Reshaping a nanobody against a DUF4440 protein

The starting design is a nanobody of 118 residues, modelled against a DUF4440 domain-containing protein from a Verrucomicrobiota bacterium. Residues are numbered sequentially along each chain, with no antibody scheme. All structures and binding effects here are computed estimates that only experiments could confirm.

The target sequence, which may be one domain of the protein: MPSVAAIAIVLRAKYNRAMLKAISFLLALTAAAFAQDSAKDAAQVWNLEKAYWEYVKTNDLEKYRALWYEDFLGWPYVSSAPIRKDHITDWITANTSKGVKLQSYSIEQLAIRVTGYIAINDYRIKADWATSKTAEVRTDALRITHTWIRTHGTWQILGGMSAPVNADGK

The starting nanobody: QVKLEESGGGLVQAGGSLRLSCAASGSTYSIIYIGWFRQAPGKEREFVADIAGIVDWTYYADSVKGRFTIYRDNYKNTVYLQMNSLKPEDTAVYYCNANAFFSDGPYWGQGTQVTVSS

The nanobody's CDR1 and CDR3 lie against a target helix running from Asp90 to Lys98 and a nearby loop carrying Val78 and Ile83. CDR2 touches that loop too, reaches across to the target's strands and its loop around Glu136, and forms a salt bridge with Lys98. Framework residues add contacts with the target's Lys98, Ala135 and Glu136. Each round alters the best design so far, called the parent sequence, and every substitution is in the nanobody.

The first round puts asparagine in place of Asp50, the partner of the target's Lys98, and glutamine in place of Phe101, which rests on the target's Val78, Ser79, Ile83 and Asp90. After these substitutions, the predicted affinity is lower. The variant has no reliable placement on the target. Losing a charge pair or making a hydrophobic contact polar could each be responsible.

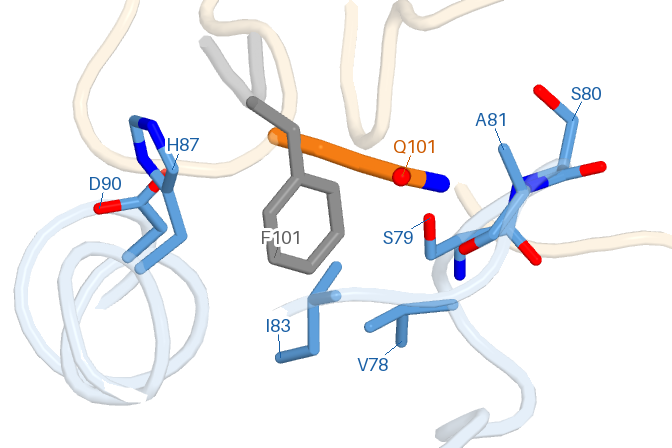
Glutamine in place of Phe101, laid onto the parent's pose near the target's Val78, Ile83 and Asp90, with the old side chain gray, the new one orange and the target's residues blue. Only one of the repeated predictions is pictured each time, with dashes for its possible hydrogen bonds; only those that persist from model to model count as bonds in the text.

Round two tries leucine in place of Ile32, serine in place of Ala52 and aspartate in place of Asn99. Ile32 touches the target's Val78, Asp90 and Ala94, Asn99 also meets Ala94, and Ala52 has no lasting contact. Following these changes, the modelled complex is less stable, and its arrangement is uncertain. A new negative charge beside the helix may be costly, as may the different branching of leucine.

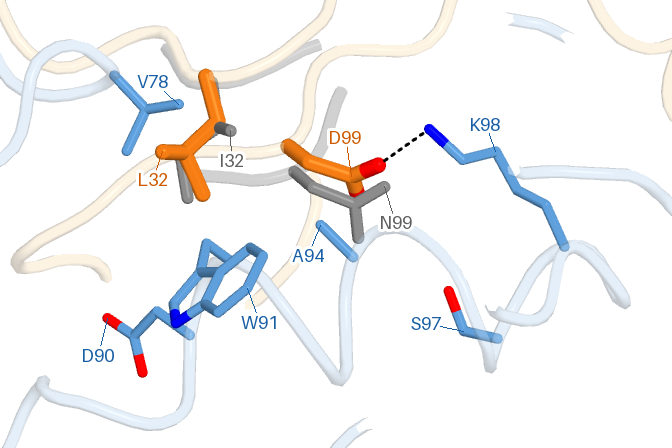
Leucine in place of Ile32 and aspartate in place of Asn99, with the target's Val78, Asp90 and Ala94.

Next come phenylalanine in place of Ile31, which only grazes the target's Val78, and proline in place of Phe101, the CDR3 ring lying on Val78 and Ile83. When these enter the parent sequence, predicted binding is weakened. No dependable pose emerges. Proline removes the aromatic ring and restricts the backbone, either of which might unsettle CDR3.

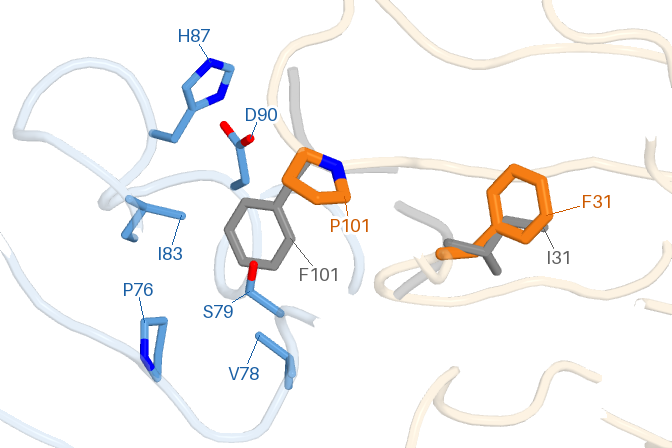
Proline in place of Phe101 and phenylalanine in place of Ile31, near the target's Val78, Ile83 and His87.

Round four uses arginine in place of the salt-bridging Asp50 and methionine in place of Tyr59. That tyrosine lies against the target's Val100, Thr131 and Arg138 and hydrogen bonds to the backbone of Thr131 and Glu136. Applied to this binder, the pair is predicted to be detrimental, with no clear docking position. Arginine would probably repel the target's Lys98, and methionine has no hydroxyl to offer the backbone.

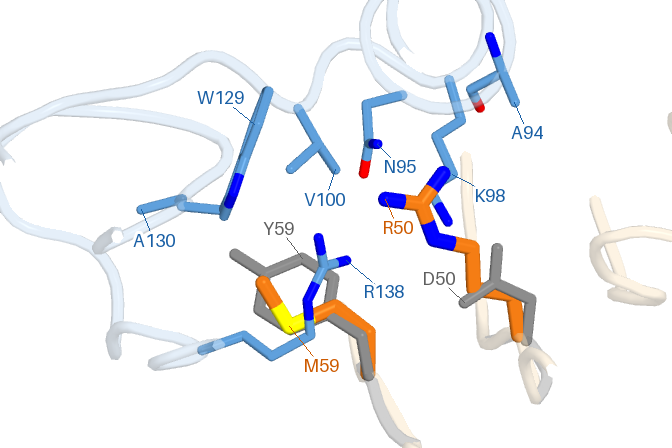
Methionine in place of Tyr59 and arginine in place of Asp50, laid onto the parent's pose by the target's Lys98, Val100 and Arg138.

Round five has tyrosine in place of Asp50, opposite the target's Lys98, and asparagine in place of Trp57, which covers the target's Tyr77, Asp140, Leu142 and Pro164. After both changes, the computed affinity is lower, and the nanobody cannot be placed with confidence. It plausibly suffers from giving up a salt bridge and a broad packing surface at once.

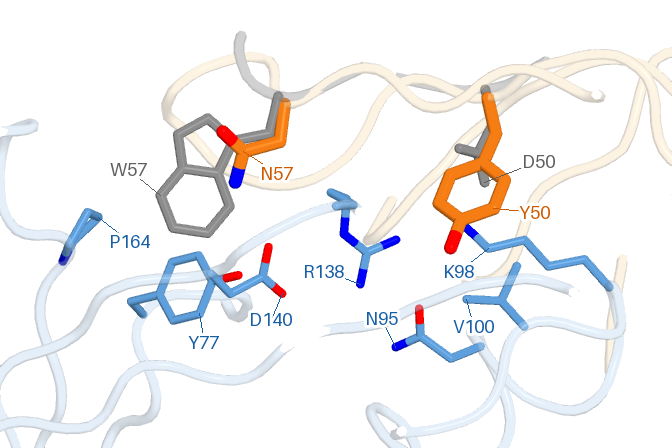
Asparagine in place of Trp57 and tyrosine in place of Asp50, laid onto the parent's pose among the target's Tyr77, Lys98, Asp140 and Pro164.

Round six brings serine in place of Tyr29, whose backbone hydrogen bonds to the target's Ser80, and tyrosine in place of Phe101, next to the target's Val78 and Ile83. Following these substitutions, the complex is predicted to be less stable. Its geometry is unresolved, and the parent's contacts offer no clear explanation, since serine keeps the backbone groups and tyrosine keeps the ring.

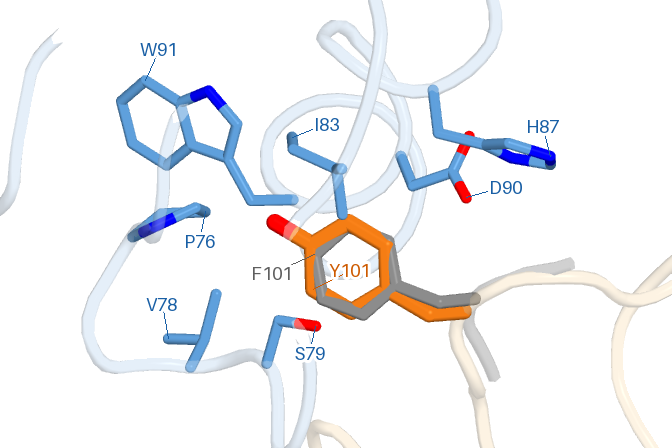
Tyrosine in place of Phe101, beside the target's Val78, Ile83, His87 and Asp90.

Round seven stays within CDR1, with phenylalanine in place of Tyr29, valine in place of Ile32 and proline in place of Tyr33. The old residues meet the target at Ser80, at Val78, Asp90 and Ala94, and at Ala94 and Asn95, respectively. When the three are introduced, modelled binding is weakened and no trustworthy pose is found. Valine and proline are both smaller than what they replace, so the helix may lose cover.

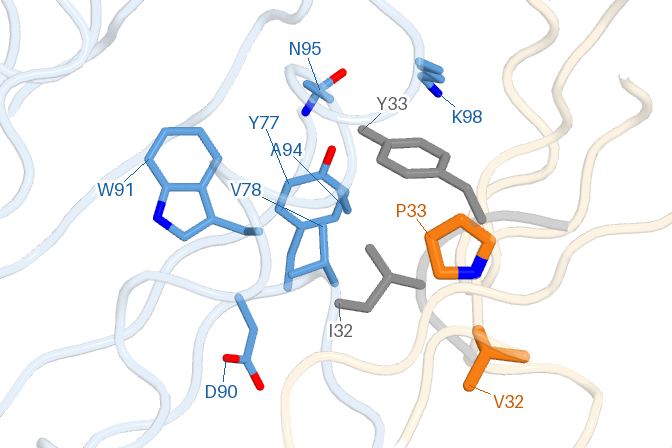
Proline in place of Tyr33 and valine in place of Ile32, laid onto the parent's pose against the target's Val78, Ala94 and Asn95.

Round eight combines tyrosine in place of Ile31, leucine in place of Ile32 and threonine in place of Asn99. Ile31 brushes the target's Val78, Ile32 sits against Val78, Asp90 and Ala94, and Asn99 adjoins Ala94. The set is predicted to be detrimental to binding, and the pose is in doubt. Leucine at 32 recurs from round two, hinting that shape matters there, though it is never tested alone.

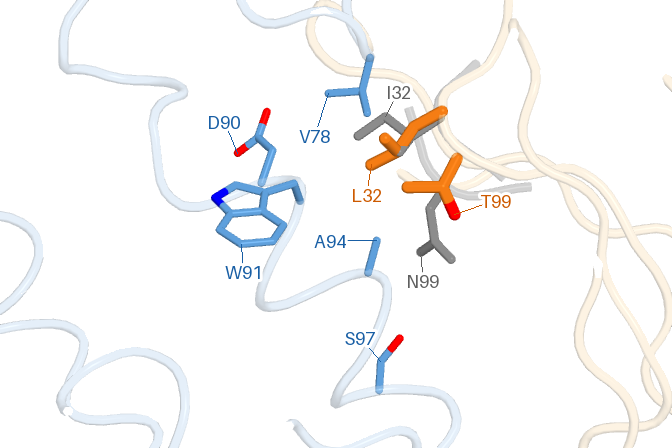
Leucine in place of Ile32 and threonine in place of Asn99, near the target's Val78, Ala94 and Ser97.

Round nine places tryptophan in place of Val55, which skims the target's Tyr77 and Pro164, and serine in place of Thr58, in faint contact with the target's Arg138. After these substitutions, the expected affinity is lower, with no settled binding mode. Such light contacts explain little, although tryptophan may be too bulky for the spot.

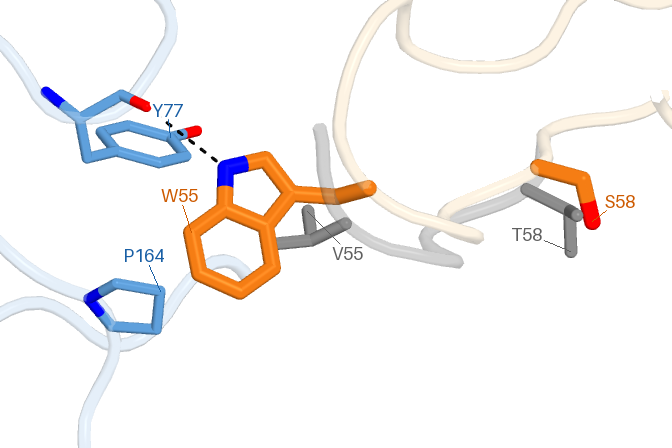
Tryptophan in place of Val55 and serine in place of Thr58, with the target's Tyr77 and Pro164.

Round ten tries asparagine in place of Ala52, which has no consistent target contact, and aspartate in place of Thr58, at the fringe of the target's Arg138. Following these changes, the modelled complex is far more stable, and this variant becomes the parent sequence. Asn52 hydrogen bonds to the target's Tyr77, while the nanobody's Ile54 now settles against Tyr77 and its Val55 against Pro164. Asp58 still hardly reaches Arg138. The likeliest reading is that the new amide draws CDR2 onto Tyr77, though the two substitutions are not tested separately.

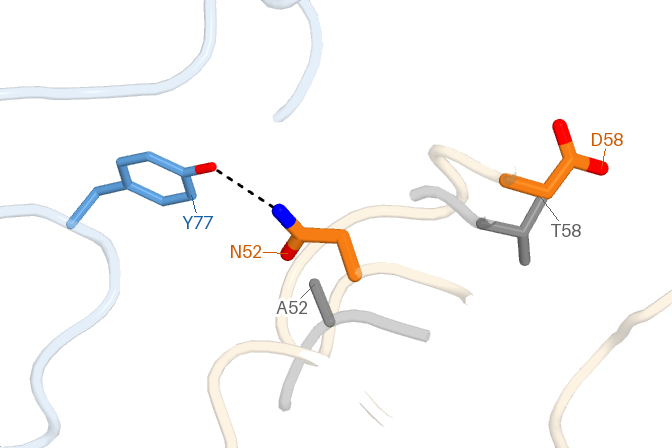
Asparagine in place of Ala52 and aspartate in place of Thr58, with the target's Tyr77.

Round eleven puts threonine in place of Ile54, now resting on the target's Tyr77, and serine in place of Trp57, which spans the target's Asp140, Leu142 and Pro164. When these are introduced into the parent sequence, predicted binding is greatly weakened. Thr54 only grazes Tyr77 and Val78, and Ser57 scarcely meets Arg138 and Asp140. The nanobody's Val55 also loses its packing on Pro164, and its Tyr33 loses a hydrogen bond to the target's Asn95. Small polar side chains apparently cannot fill these spaces, and neighboring contacts loosen with them.

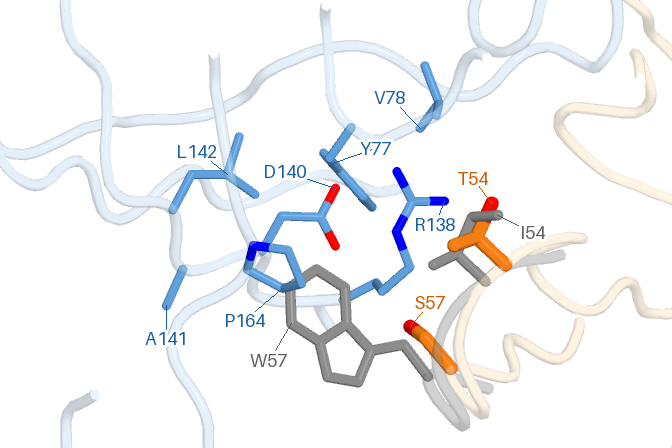
Serine in place of Trp57 and threonine in place of Ile54, among the target's Tyr77, Asp140, Leu142 and Pro164.

Round twelve changes the same positions, with tyrosine in place of Ile54, by the target's Tyr77, and histidine in place of Trp57, over its Leu142 and Pro164. Applied to this binder, the pair is predicted to be strongly detrimental, leaving no credible pose. Histidine is smaller and more polar than tryptophan and may cover the strands poorly, but tyrosine's share in the loss is unknown.

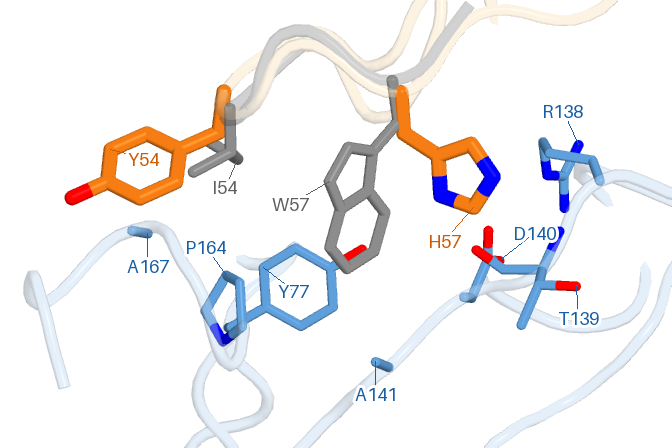
Histidine in place of Trp57 and tyrosine in place of Ile54, laid onto the parent's pose near the target's Tyr77, Asp140 and Pro164.

Round thirteen brings alanine in place of Gly53, tryptophan in place of Ile54 and threonine in place of Asp58. Gly53 has no steady partner, Ile54 leans on the target's Tyr77, and Asp58 just brushes its Arg138. After these substitutions, the predicted affinity is much higher, and the variant is the new parent sequence. Trp54 lies along the target's loop from Tyr77 to Ser80 and hydrogen bonds to the backbone of Val78. The nanobody's Phe101 gains the target's Pro76, and its Phe47 shifts from Lys98 to Thr131.

Tryptophan offers both a wide face and a hydrogen bond donor, which probably suits this loop. Ala53 makes no lasting contact and Thr58 remains marginal, but an indirect contribution, such as alanine stiffening CDR2, cannot be excluded.

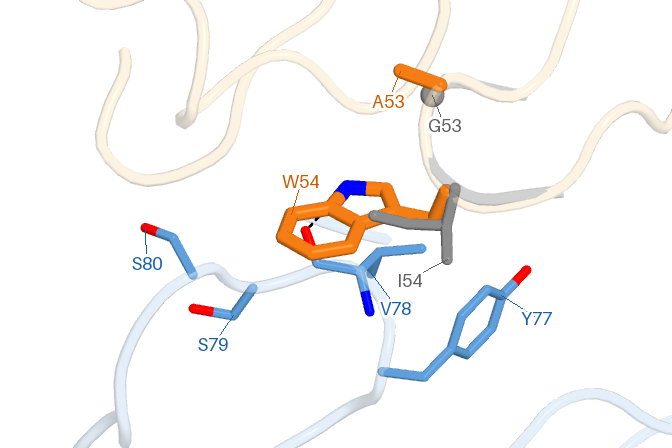
Tryptophan in place of Ile54 and alanine in place of Gly53, along the target's Tyr77, Val78, Ser79 and Ser80.

Round fourteen tries histidine in place of Val55, glycine in place of Tyr59 and isoleucine in place of Pro106. Val55 touches the target's Pro164, Tyr59 is held by its Thr131, Glu136 and Arg138, and Pro106 skims its Ser97. Following these changes, the computed complex is much less stable and has no well-defined arrangement. Glycine removes all of the tyrosine side chain's packing and hydrogen bonding, making it the most obvious suspect.

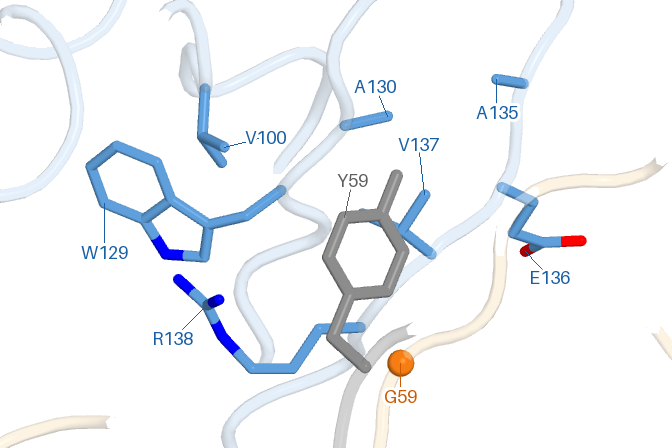
Glycine in place of Tyr59, near the target's Val100, Glu136 and Arg138.

Round fifteen uses glutamate in place of Asp50, glutamate in place of Tyr59 and glycine in place of Phe101. These positions hold the target's Lys98, its loop around Glu136, and its surface around Val78, Ile83 and His87. When all three enter the parent sequence, expected binding is sharply weakened, with no reliable pose. Glu50 keeps the negative charge, but the loss of two aromatic side chains could easily mask whether it is tolerated.

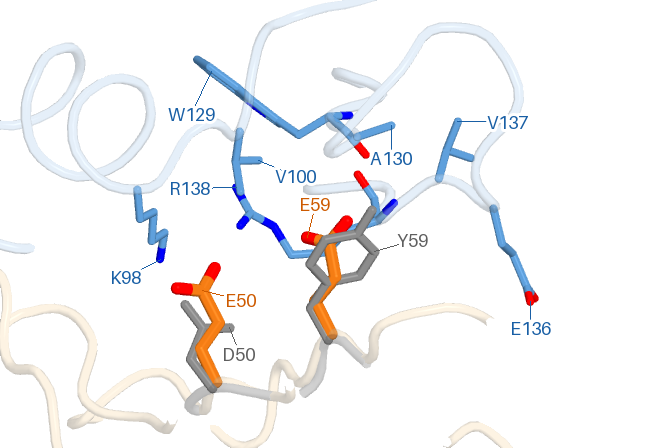
Glutamate in place of both Tyr59 and Asp50, laid onto the parent's pose by the target's Lys98, Glu136 and Arg138.

Round sixteen has serine in place of Asn52, arginine in place of Trp54 and aspartate in place of Asn99. Asn52 bonds to the target's Tyr77, Trp54 lines the same loop, and Asn99 touches the target's Ala94 and now bonds to its Ser97. The combination is predicted to be very detrimental, and the nanobody's position becomes uncertain. Serine may fall short of Tyr77, while flexible, charged arginine seems a poor replacement for a flat ring.

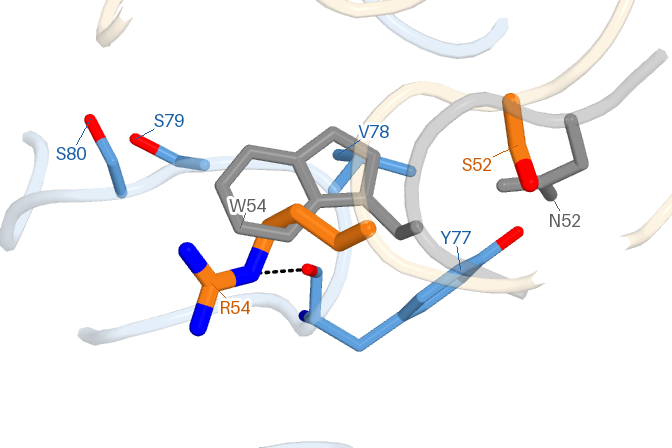
Arginine in place of Trp54 and serine in place of Asn52, beside the target's loop from Tyr77 to Ser80.

Round seventeen puts glutamine in place of Asn52, the partner of the target's Tyr77, and phenylalanine in place of Ser103, which lightly touches the target's Asp90. After this pair, the modelled affinity is far lower, and no convincing pose is found. Glutamine's extra carbon may misplace the amide, or the new ring may crowd the helix.

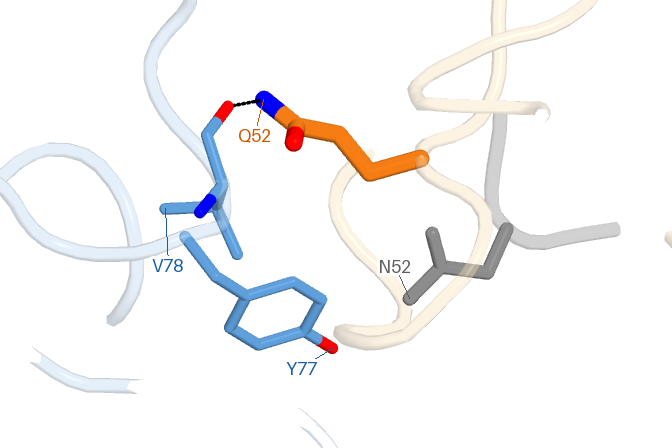
Glutamine in place of Asn52, with the target's Tyr77 and Val78.

Round eighteen brings leucine in place of Ile32, leucine in place of Phe101 and isoleucine in place of Phe102. Ile32 meets the target's Val78 and Ala94, the two rings share its Ile83 and His87, and the backbone of Phe102 bonds to its Asp90. Following these substitutions, the complex is predicted to be far less stable, without a dependable placement. All the new residues are hydrophobic, which suggests that this surface also needs the right shape.

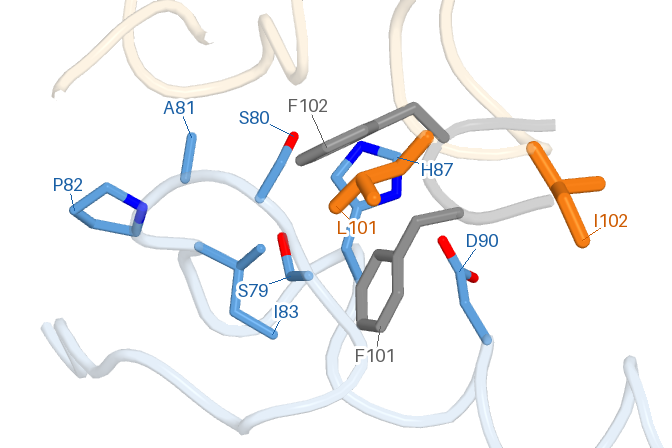
Leucine in place of Phe101 and isoleucine in place of Phe102, near the target's Ile83, His87 and Asp90.

The best design overall comes from round thirteen. It carries asparagine in place of Ala52, alanine in place of Gly53 and tryptophan in place of Ile54, with position 58 back at its original threonine. It is predicted to bind far better than the starting design, and its interface is modelled with confidence.

The final nanobody: QVKLEESGGGLVQAGGSLRLSCAASGSTYSIIYIGWFRQAPGKEREFVADINAWVDWTYYADSVKGRFTIYRDNYKNTVYLQMNSLKPEDTAVYYCNANAFFSDGPYWGQGTQVTVSS

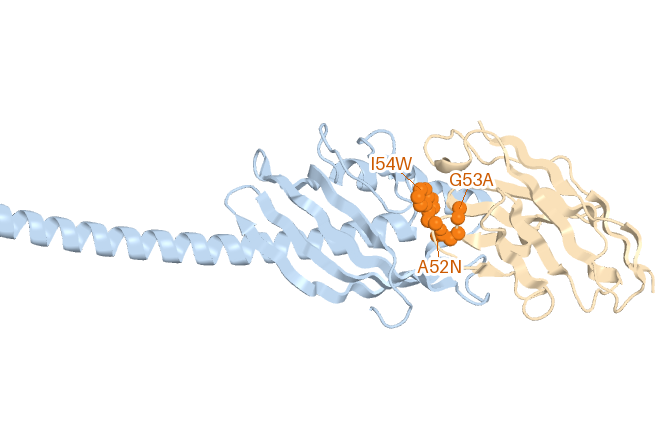
The whole final complex, with the target pale blue, the nanobody pale orange and the side chains that differ from the start as orange spheres.

The predictions favor a binder that grips the target's loop from Tyr77 to Ser80, with asparagine at nanobody position 52 to hydrogen bond to Tyr77 and tryptophan at 54 to cover the loop and bond to its backbone. They also favor keeping the surrounding aromatics: Trp57 on the target's Leu142 and Pro164, Tyr59 at its Thr131 and Glu136, and Phe101 and Phe102 around its Ile83 and His87. Along the target's helix, the preferred design keeps Ile32 against Ala94, Tyr33 and Asn99 bonding to Asn95 and Ser97, and the negative charge of Asp50 opposite Lys98.

The computed results argue against shrinking those aromatics, removing or reversing the charge at 50, and adding proline or bulk at the other loop positions tried. Even conservative swaps appear in variants predicted to bind less well. Because every round changes several residues, these preferences are firmer for the combinations than for any single position.